# Reading a Nanobody Interface, Edit by Edit

The surface to be covered here is small and mixed. It has a cysteine-containing loop with much of its backbone exposed, a neighbouring strand, a tyrosine–histidine corner, and a helix that presents a lysine. It belongs to an aldehyde-activating protein from Gammaproteobacteria, and the binder is a nanobody, a single antibody domain that makes contact mainly through three loops, CDR1 to CDR3.

Every structure and every effect on binding described below is computed by a prediction model; none has been measured in a laboratory.

Target sequence: MNYSSTCSCGKVAIKISLPKNIEEYEPRACDCDFCMARSLSYLSDSNGQLKVYHSSELEPFKQGSEQASFWQCSSCHDLVVVTCEIDNHTKGAINARMFEKQYNLKPAVSVSPKTLAPEEKLNRWNTVWLKVEFCD

Starting nanobody: EVQLVESGGGLVQAGGSLRLSCAASGFTYRVIAMTWYRQAPGKEREWVAAILGNGRTNYADSVKGRFTISRDNSKNTVYLQMNSLKPEDTAVYYCNVLEFSDSGTFLEYWGQGTQVTVSS

Residues are numbered sequentially along each chain shown, not by an antibody scheme. On the target, the loop residues are S8, C9, G10, K11 and V12, with S75 and C76 close by. T6, A13, K15 and Y53 lie in strands, H54 in a loop, and E57, K101 and Q102 in helices.

In the starting model, the binder's I32 (CDR1) rests against G10, and its W47 (framework) covers S8, C9 and C76. In CDR2, A50 sits on C9, R56 lies along K101 and Q102, and N58 hydrogen-bonds to the S8 backbone and to K101. In CDR3, F106 covers Y53 and H54, while E108 forms a salt bridge with K11.

## F100→D

The first mutant makes one edit in CDR3, F100→D, and is predicted to be strongly deleterious. F100 has no steady target contact in the starting model, so the contacts alone don't explain the size of the drop. The model doesn't settle on a docked arrangement for D100 either. A likely reason is that a large aromatic side chain gives way to a small, charged one. The start remains the best design so far.

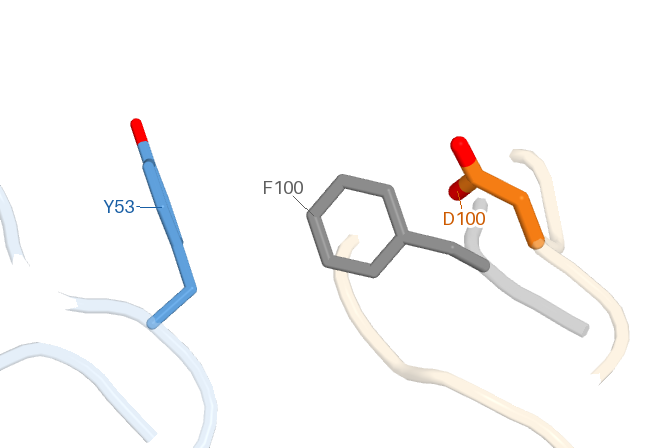
Close-up of F100→D laid onto the earlier design's pose, with the old side chain in gray, the new one in orange and target residue Y53 in blue. Throughout, dashed lines are the polar contacts of just the one model drawn; the text goes by what most predictions agree on, which may be fewer bonds.

## R56→Q

This mutant edits CDR2, R56→Q, and comes out ahead in the prediction. R56 lies along the target's K101 and Q102; Q56 keeps only the K101 contact. Fewer contacts, yet a better result: the plausible reason is charge, since arginine and K101 are both positive and glutamine is neutral. Q56 is carried forward.

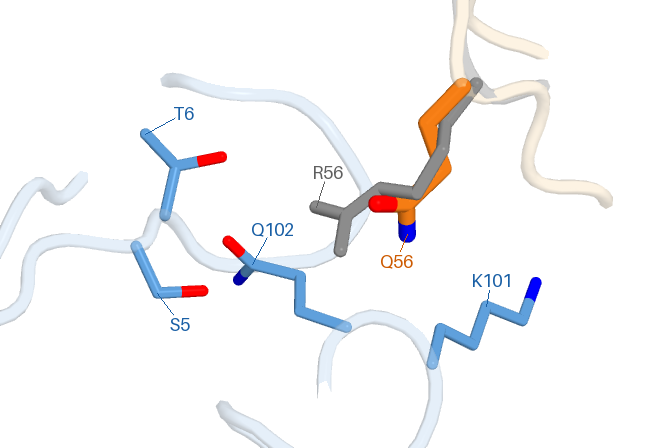
Close-up of R56→Q, with target residues S5, T6, K101 and Q102.

## F106→G

With Q56 in place, the next edit is F106→G in CDR3, and predicted affinity is lower. F106 covers the target's Y53 and H54. G106 has no side chain to do this, though its backbone hydrogen-bonds to H54, as does that of G104, and F100 moves against H54. These gains don't make up the difference, probably because the aromatic surface is gone. The edit is dropped.

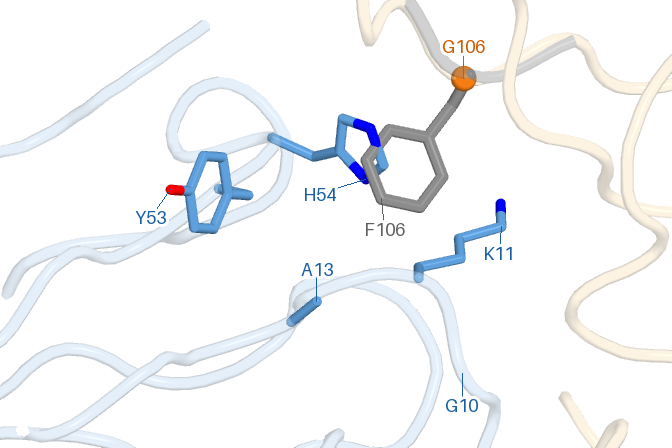
Close-up of F106→G, with target residues G10, K11, A13, Y53 and H54.

## L98→F

L98→F, also in CDR3, is less likely to bind, by the model. In the best design so far, L98 rests on the target's K11. F98 reaches further, touching G10, K11 and H54, while the binder's I32 loses its place on G10. More contact doesn't mean a better score here; the larger ring may simply be too bulky for the spot. L98 stays.

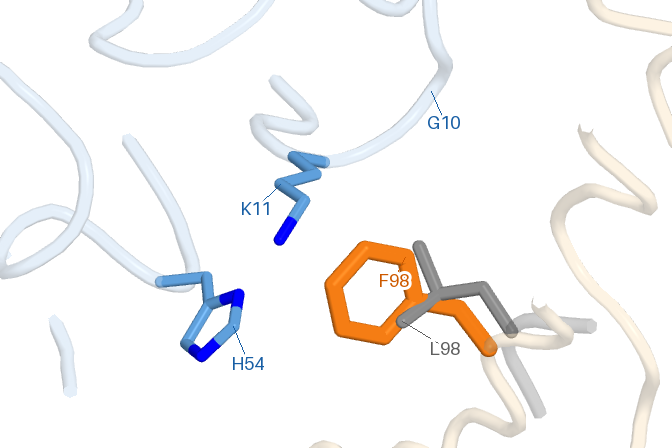
Close-up of L98→F, with target residues G10, K11 and H54.

## I32→P / L98→D / E108→N

This mutant combines three edits, I32→P in CDR1 with L98→D and E108→N in CDR3, and its predicted binding is far weaker. Before the edits, I32 sits on G10, L98 on K11, and E108 pairs with K11 in a salt bridge. Afterwards the model finds no dependable pose. Asparagine has no charge to offer K11, which may contribute, but the three edits can't be separated. None is kept.

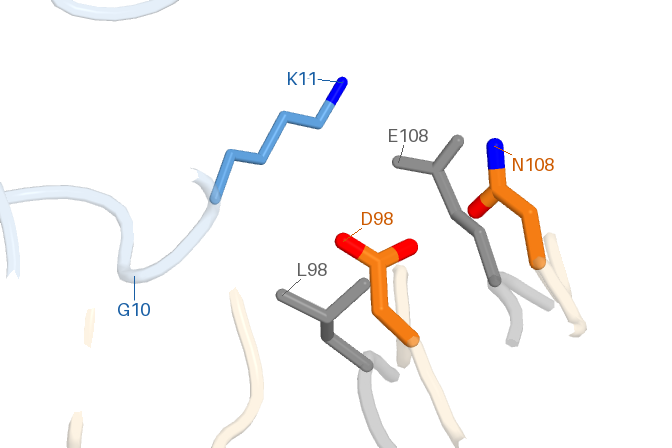
Close-up of L98→D and E108→N laid onto the earlier design's pose, with target residues G10 and K11.

## A33→P / N58→D / L98→N

Here A33→P in CDR1, N58→D in CDR2 and L98→N in CDR3 arrive together, and the mutant is predicted to be strongly deleterious. A33 lightly meets C9 and G10, N58 hydrogen-bonds to the S8 backbone and to K101, and L98 rests on K11. Again no reliable pose emerges, so there are no new contacts to read. Proline's rigidity and the new negative charge are both suspects, and this mutant can't choose between them. The best design so far is unchanged.

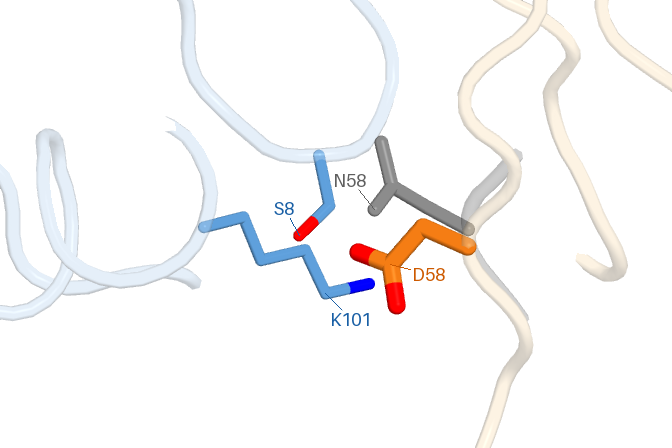
Close-up of N58→D laid onto the earlier design's pose, with target residues S8 and K101.

## L52→V / Q56→F / L98→M

Two CDR2 edits, L52→V and Q56→F, join L98→M in CDR3, and the mutant is predicted to be neutral overall. V52 keeps the same light contacts as L52, from T6 to G10. F56 covers both K101 and Q102, where Q56 meets only K101. M98 has looser contact than L98, and I32 leaves G10, but T35 gains a hydrogen bond to the C9 backbone and F100 reaches Y53. Gains and losses may cancel. With no advantage shown, the edits aren't carried forward.

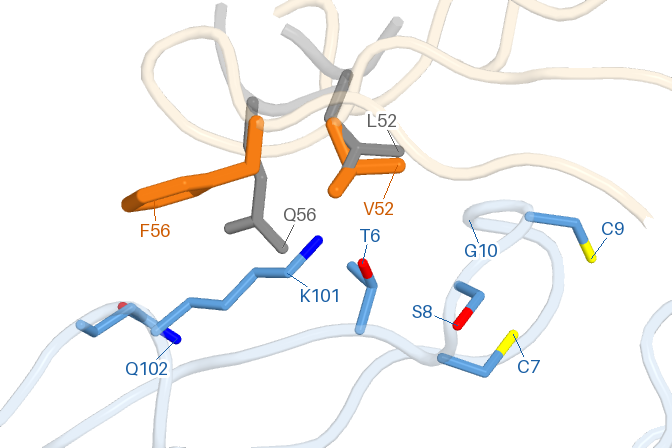
Close-up of L52→V and Q56→F, with target residues T6, C7, S8, C9, G10, K101 and Q102.

## I32→L / N54→S / Q56→R

This mutant pairs I32→L in CDR1 with N54→S and Q56→R in CDR2, and it comes out behind in the prediction. R56 regains Q102 alongside K101, L32 meets G10 more loosely than I32 does, and position 54 has no steady contact either way. Q56→R undoes an edit that was favorable on its own, so a loss is expected from it, consistent with placing a positive charge by K101. What the other two add remains unknown. Q56 stays.

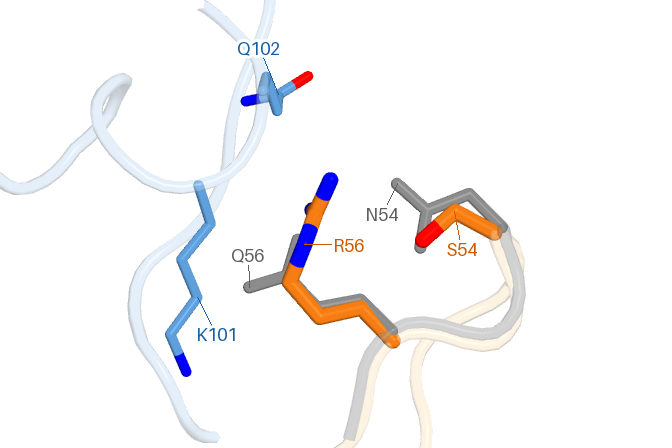
Close-up of Q56→R and N54→S, with target residues K101 and Q102.

## L98→N

L98→N now appears alone, and predicted affinity is higher. L98 rests on K11; the N98 side chain instead hydrogen-bonds to the G10 backbone. Around it, T35 bonds to the C9 backbone, Y37 covers K11 and W47 reaches S75, while I32 drops its G10 contact. A small polar side chain probably suits this exposed backbone better than a greasy one. The result also suggests that the earlier triple mutant containing L98→N fails because of A33→P, N58→D or both. N98 is carried forward.

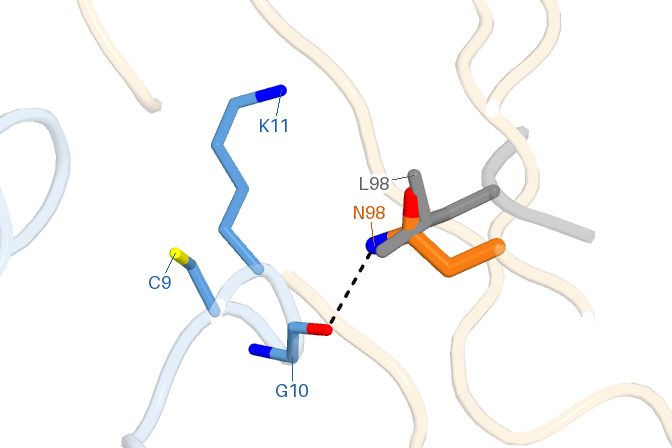
Close-up of L98→N, with target residues C9, G10 and K11.

## F106→R

On the design with Q56 and N98, the edit F106→R is predicted to be strongly deleterious. F106 now covers K11, A13 and H54. R106 keeps H54 and gains a salt bridge with the target's E57, but it puts a positive charge near K11. N98 loses its bond to G10, W47 its contact with S75, and F100 its contact with K15. Like charges and the missing aromatic ring probably outweigh the new salt bridge. F106 stays.

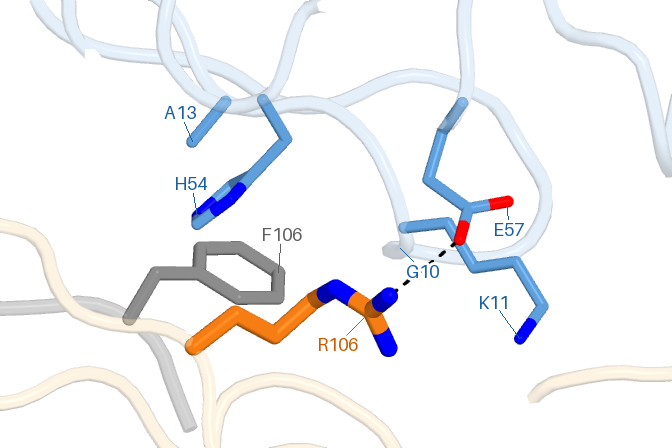
Close-up of F106→R, with target residues G10, K11, A13, H54 and E57.

## L52→H / N96→W / S101→W

Combining L52→H in CDR2 with N96→W and S101→W in CDR3 gives a mutant that is much less likely to bind, by the model. H52 hydrogen-bonds to T6 and to the S8 backbone, and W96 covers G10 and K11, but W101 has no steady contact. F106 trades K11 for Y53, F100 leaves A13, and E108 touches H54. Two bulky tryptophans may disturb CDR3, though the contacts don't settle which edit does the harm. All three are dropped.

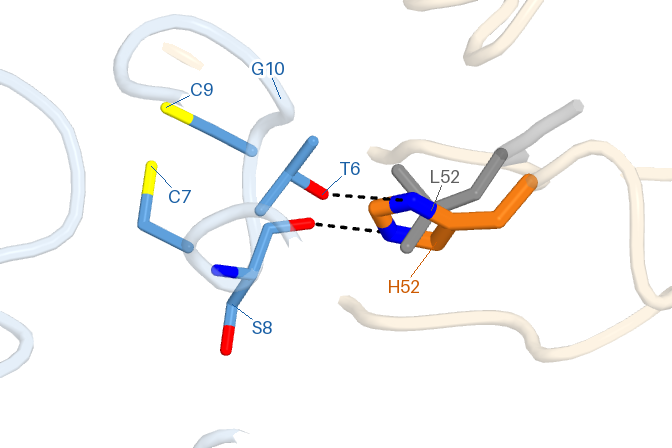
Close-up of L52→H, with target residues T6, C7, S8, C9 and G10.

## L52→R

L52→R tests position 52 alone, and its predicted binding is weaker. L52 only grazes the stretch from T6 to G10. R52 hydrogen-bonds to T6 and to the backbone of T6 and C7, and rests on S8. The contact list looks richer, so it doesn't explain the loss; one possibility is the cost of placing a large, charged side chain where a hydrophobic one was. L52 is retained.

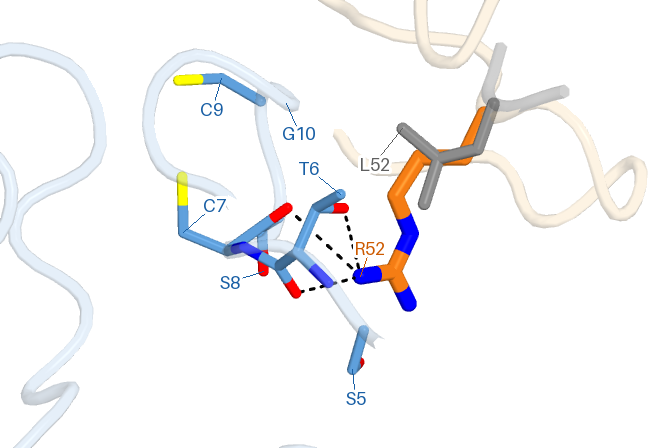
Close-up of L52→R, with target residues S5, T6, C7, S8, C9 and G10.

## N58→K

The single CDR2 edit N58→K is predicted to be strongly deleterious. N58 rests on S8 and its side chain hydrogen-bonds to the S8 backbone. With K58 the model has no trustworthy pose to offer. Lysine is longer than asparagine and charged, so it probably can't replace the compact, neutral amide. N58 remains.

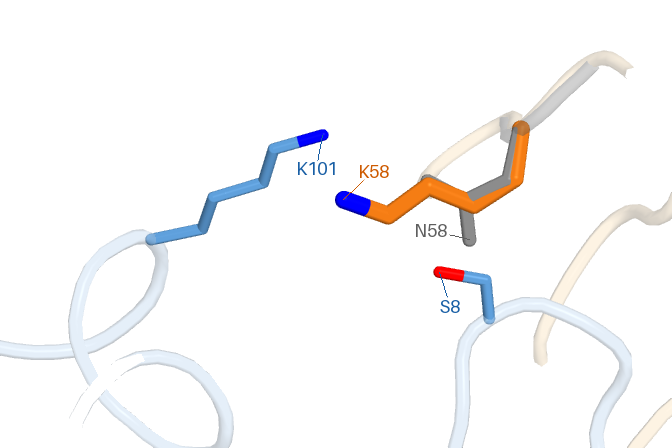
Close-up of N58→K laid onto the earlier design's pose, with target residues S8 and K101.

## A50→P / N58→H / G104→Y

Three edits come together, A50→P and N58→H in CDR2 and G104→Y in CDR3, and the mutant falls far behind in the prediction. A50 sits on C9, N58 bonds to the S8 backbone, and G104 lightly meets Y53. None of these contacts can be traced with confidence afterwards. Larger side chains at 58 and 104 and a rigid proline at 50 could each contribute; the blame can't be divided. The best design so far holds.

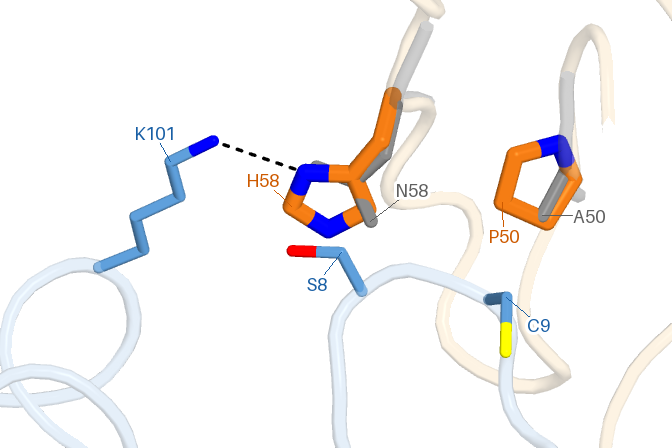
Close-up of N58→H and A50→P, with target residues S8, C9 and K101.

## N58→L / F100→P / D102→G

This mutant joins N58→L in CDR2 to F100→P and D102→G in CDR3, and its predicted affinity is much lower. N58 bonds to the S8 backbone, F100 covers A13, K15 and Y53, and the D102 backbone bonds to K15. No dependable pose replaces them. Leucine can't hydrogen-bond through its side chain and proline isn't aromatic, so two useful features are lost at once, but their shares are unknown. The edits are dropped.

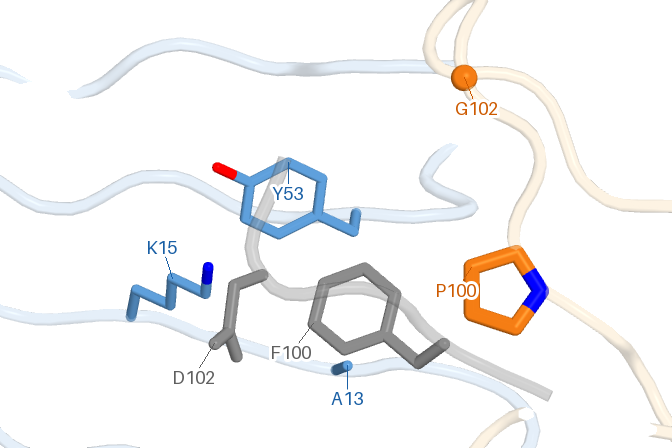
Close-up of F100→P and D102→G laid onto the earlier design's pose, with target residues A13, K15 and Y53.

## I32→V / F106→Y / L107→Q

I32→V in CDR1 is combined with F106→Y and L107→Q in CDR3, and the mutant is predicted to be beneficial. Y106 stays aromatic, covering A13, Y53 and H54. Its side chain hydrogen-bonds to the G10 backbone and its own backbone to H54, though contact with K11 goes. V32 now only brushes T6, and Q107 lightly meets H54. N98 loses its bond to G10, and D102 its bond to K15. Tyrosine's added polarity is a plausible source of the gain, but no mutant isolates it. All three edits are carried forward.

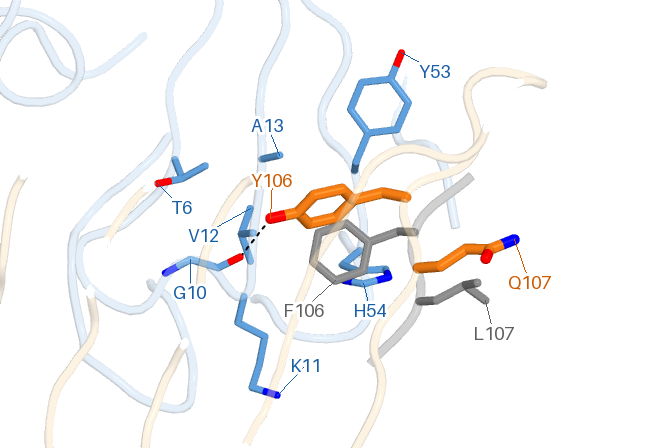
Close-up of F106→Y and L107→Q, with target residues T6, G10, K11, V12, A13, Y53 and H54.

## Y106→S

Y106→S edits the same CDR3 position alone, and predicted binding is far weaker. Y106 covers A13, Y53 and H54 and bonds to G10 and H54; S106 keeps only contact with H54. F100 shifts onto H54 and leaves K15. Serine is polar but small and not aromatic, which probably explains the loss. Y106 stays.

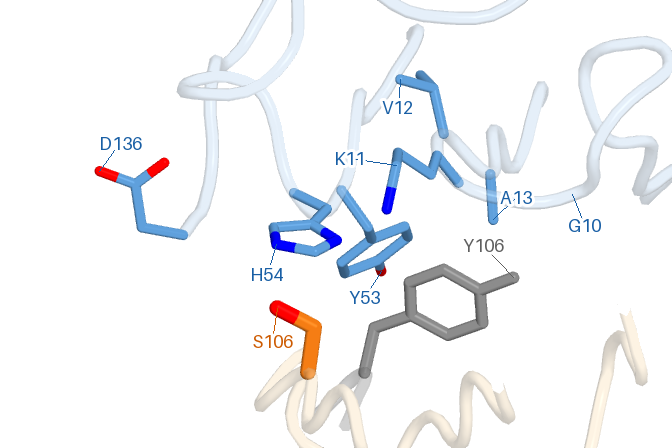
Close-up of Y106→S, with target residues G10, K11, V12, A13, Y53, H54 and D136.

## The overall best design

The overall best is the design carrying I32→V, R56→Q, L98→N, F106→Y and L107→Q. It is predicted to bind far more strongly than the start.

Final nanobody: EVQLVESGGGLVQAGGSLRLSCAASGFTYRVVAMTWYRQAPGKEREWVAAILGNGQTNYADSVKGRFTISRDNSKNTVYLQMNSLKPEDTAVYYCNVNEFSDSGTYQEYWGQGTQVTVSS

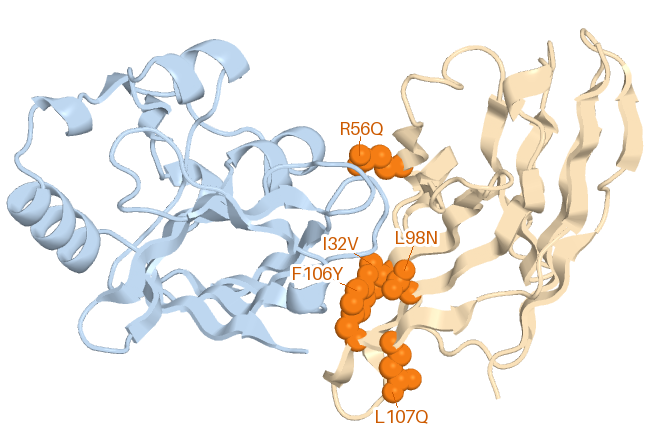
The whole final complex, target in pale blue and binder in pale orange, with the side chains that differ from the start as orange spheres.

## What this target wants from a binder

The predictions favor an aromatic side chain at binder position 106, over A13, Y53 and H54. Glycine, arginine and serine all fare worse there, and tyrosine appears in the best design, although its advantage over phenylalanine is tested only alongside other edits. Position 100 also favors phenylalanine, which covers A13, K15 and Y53 in the final model: aspartate alone is strongly unfavorable, and proline fails within a group.

Facing the S8 backbone, N58 is best left alone. Lysine fails there by itself, and aspartate, histidine and leucine fail in combinations. Near K101, position 56 favors neutral glutamine over arginine; phenylalanine appears tolerable in a neutral group. At 98, asparagine beats leucine and phenylalanine does worse, yet N98's bond to G10 is absent from the final model, so its continuing role is uncertain.

Position 52 favors a modest hydrophobic side chain: arginine is unfavorable alone and histidine fails in a group, while valine is tolerated in one. E108, opposite K11, looks worth keeping for its salt bridge, though it also sits near the target's E57 and its replacement is tested only with other edits. T35, Y37, W47 and A50 complete the central contacts around C9, K11 and S75; the first three are never edited, so their importance is inferred from the model alone.

What to avoid, then, is added positive charge near K11 or K101, loss of aromatic cover over Y53 and H54, and proline in the contacting loops, the last a caution drawn only from grouped edits. Above all, don't count contacts: several mutants gain them and are still predicted to bind less well.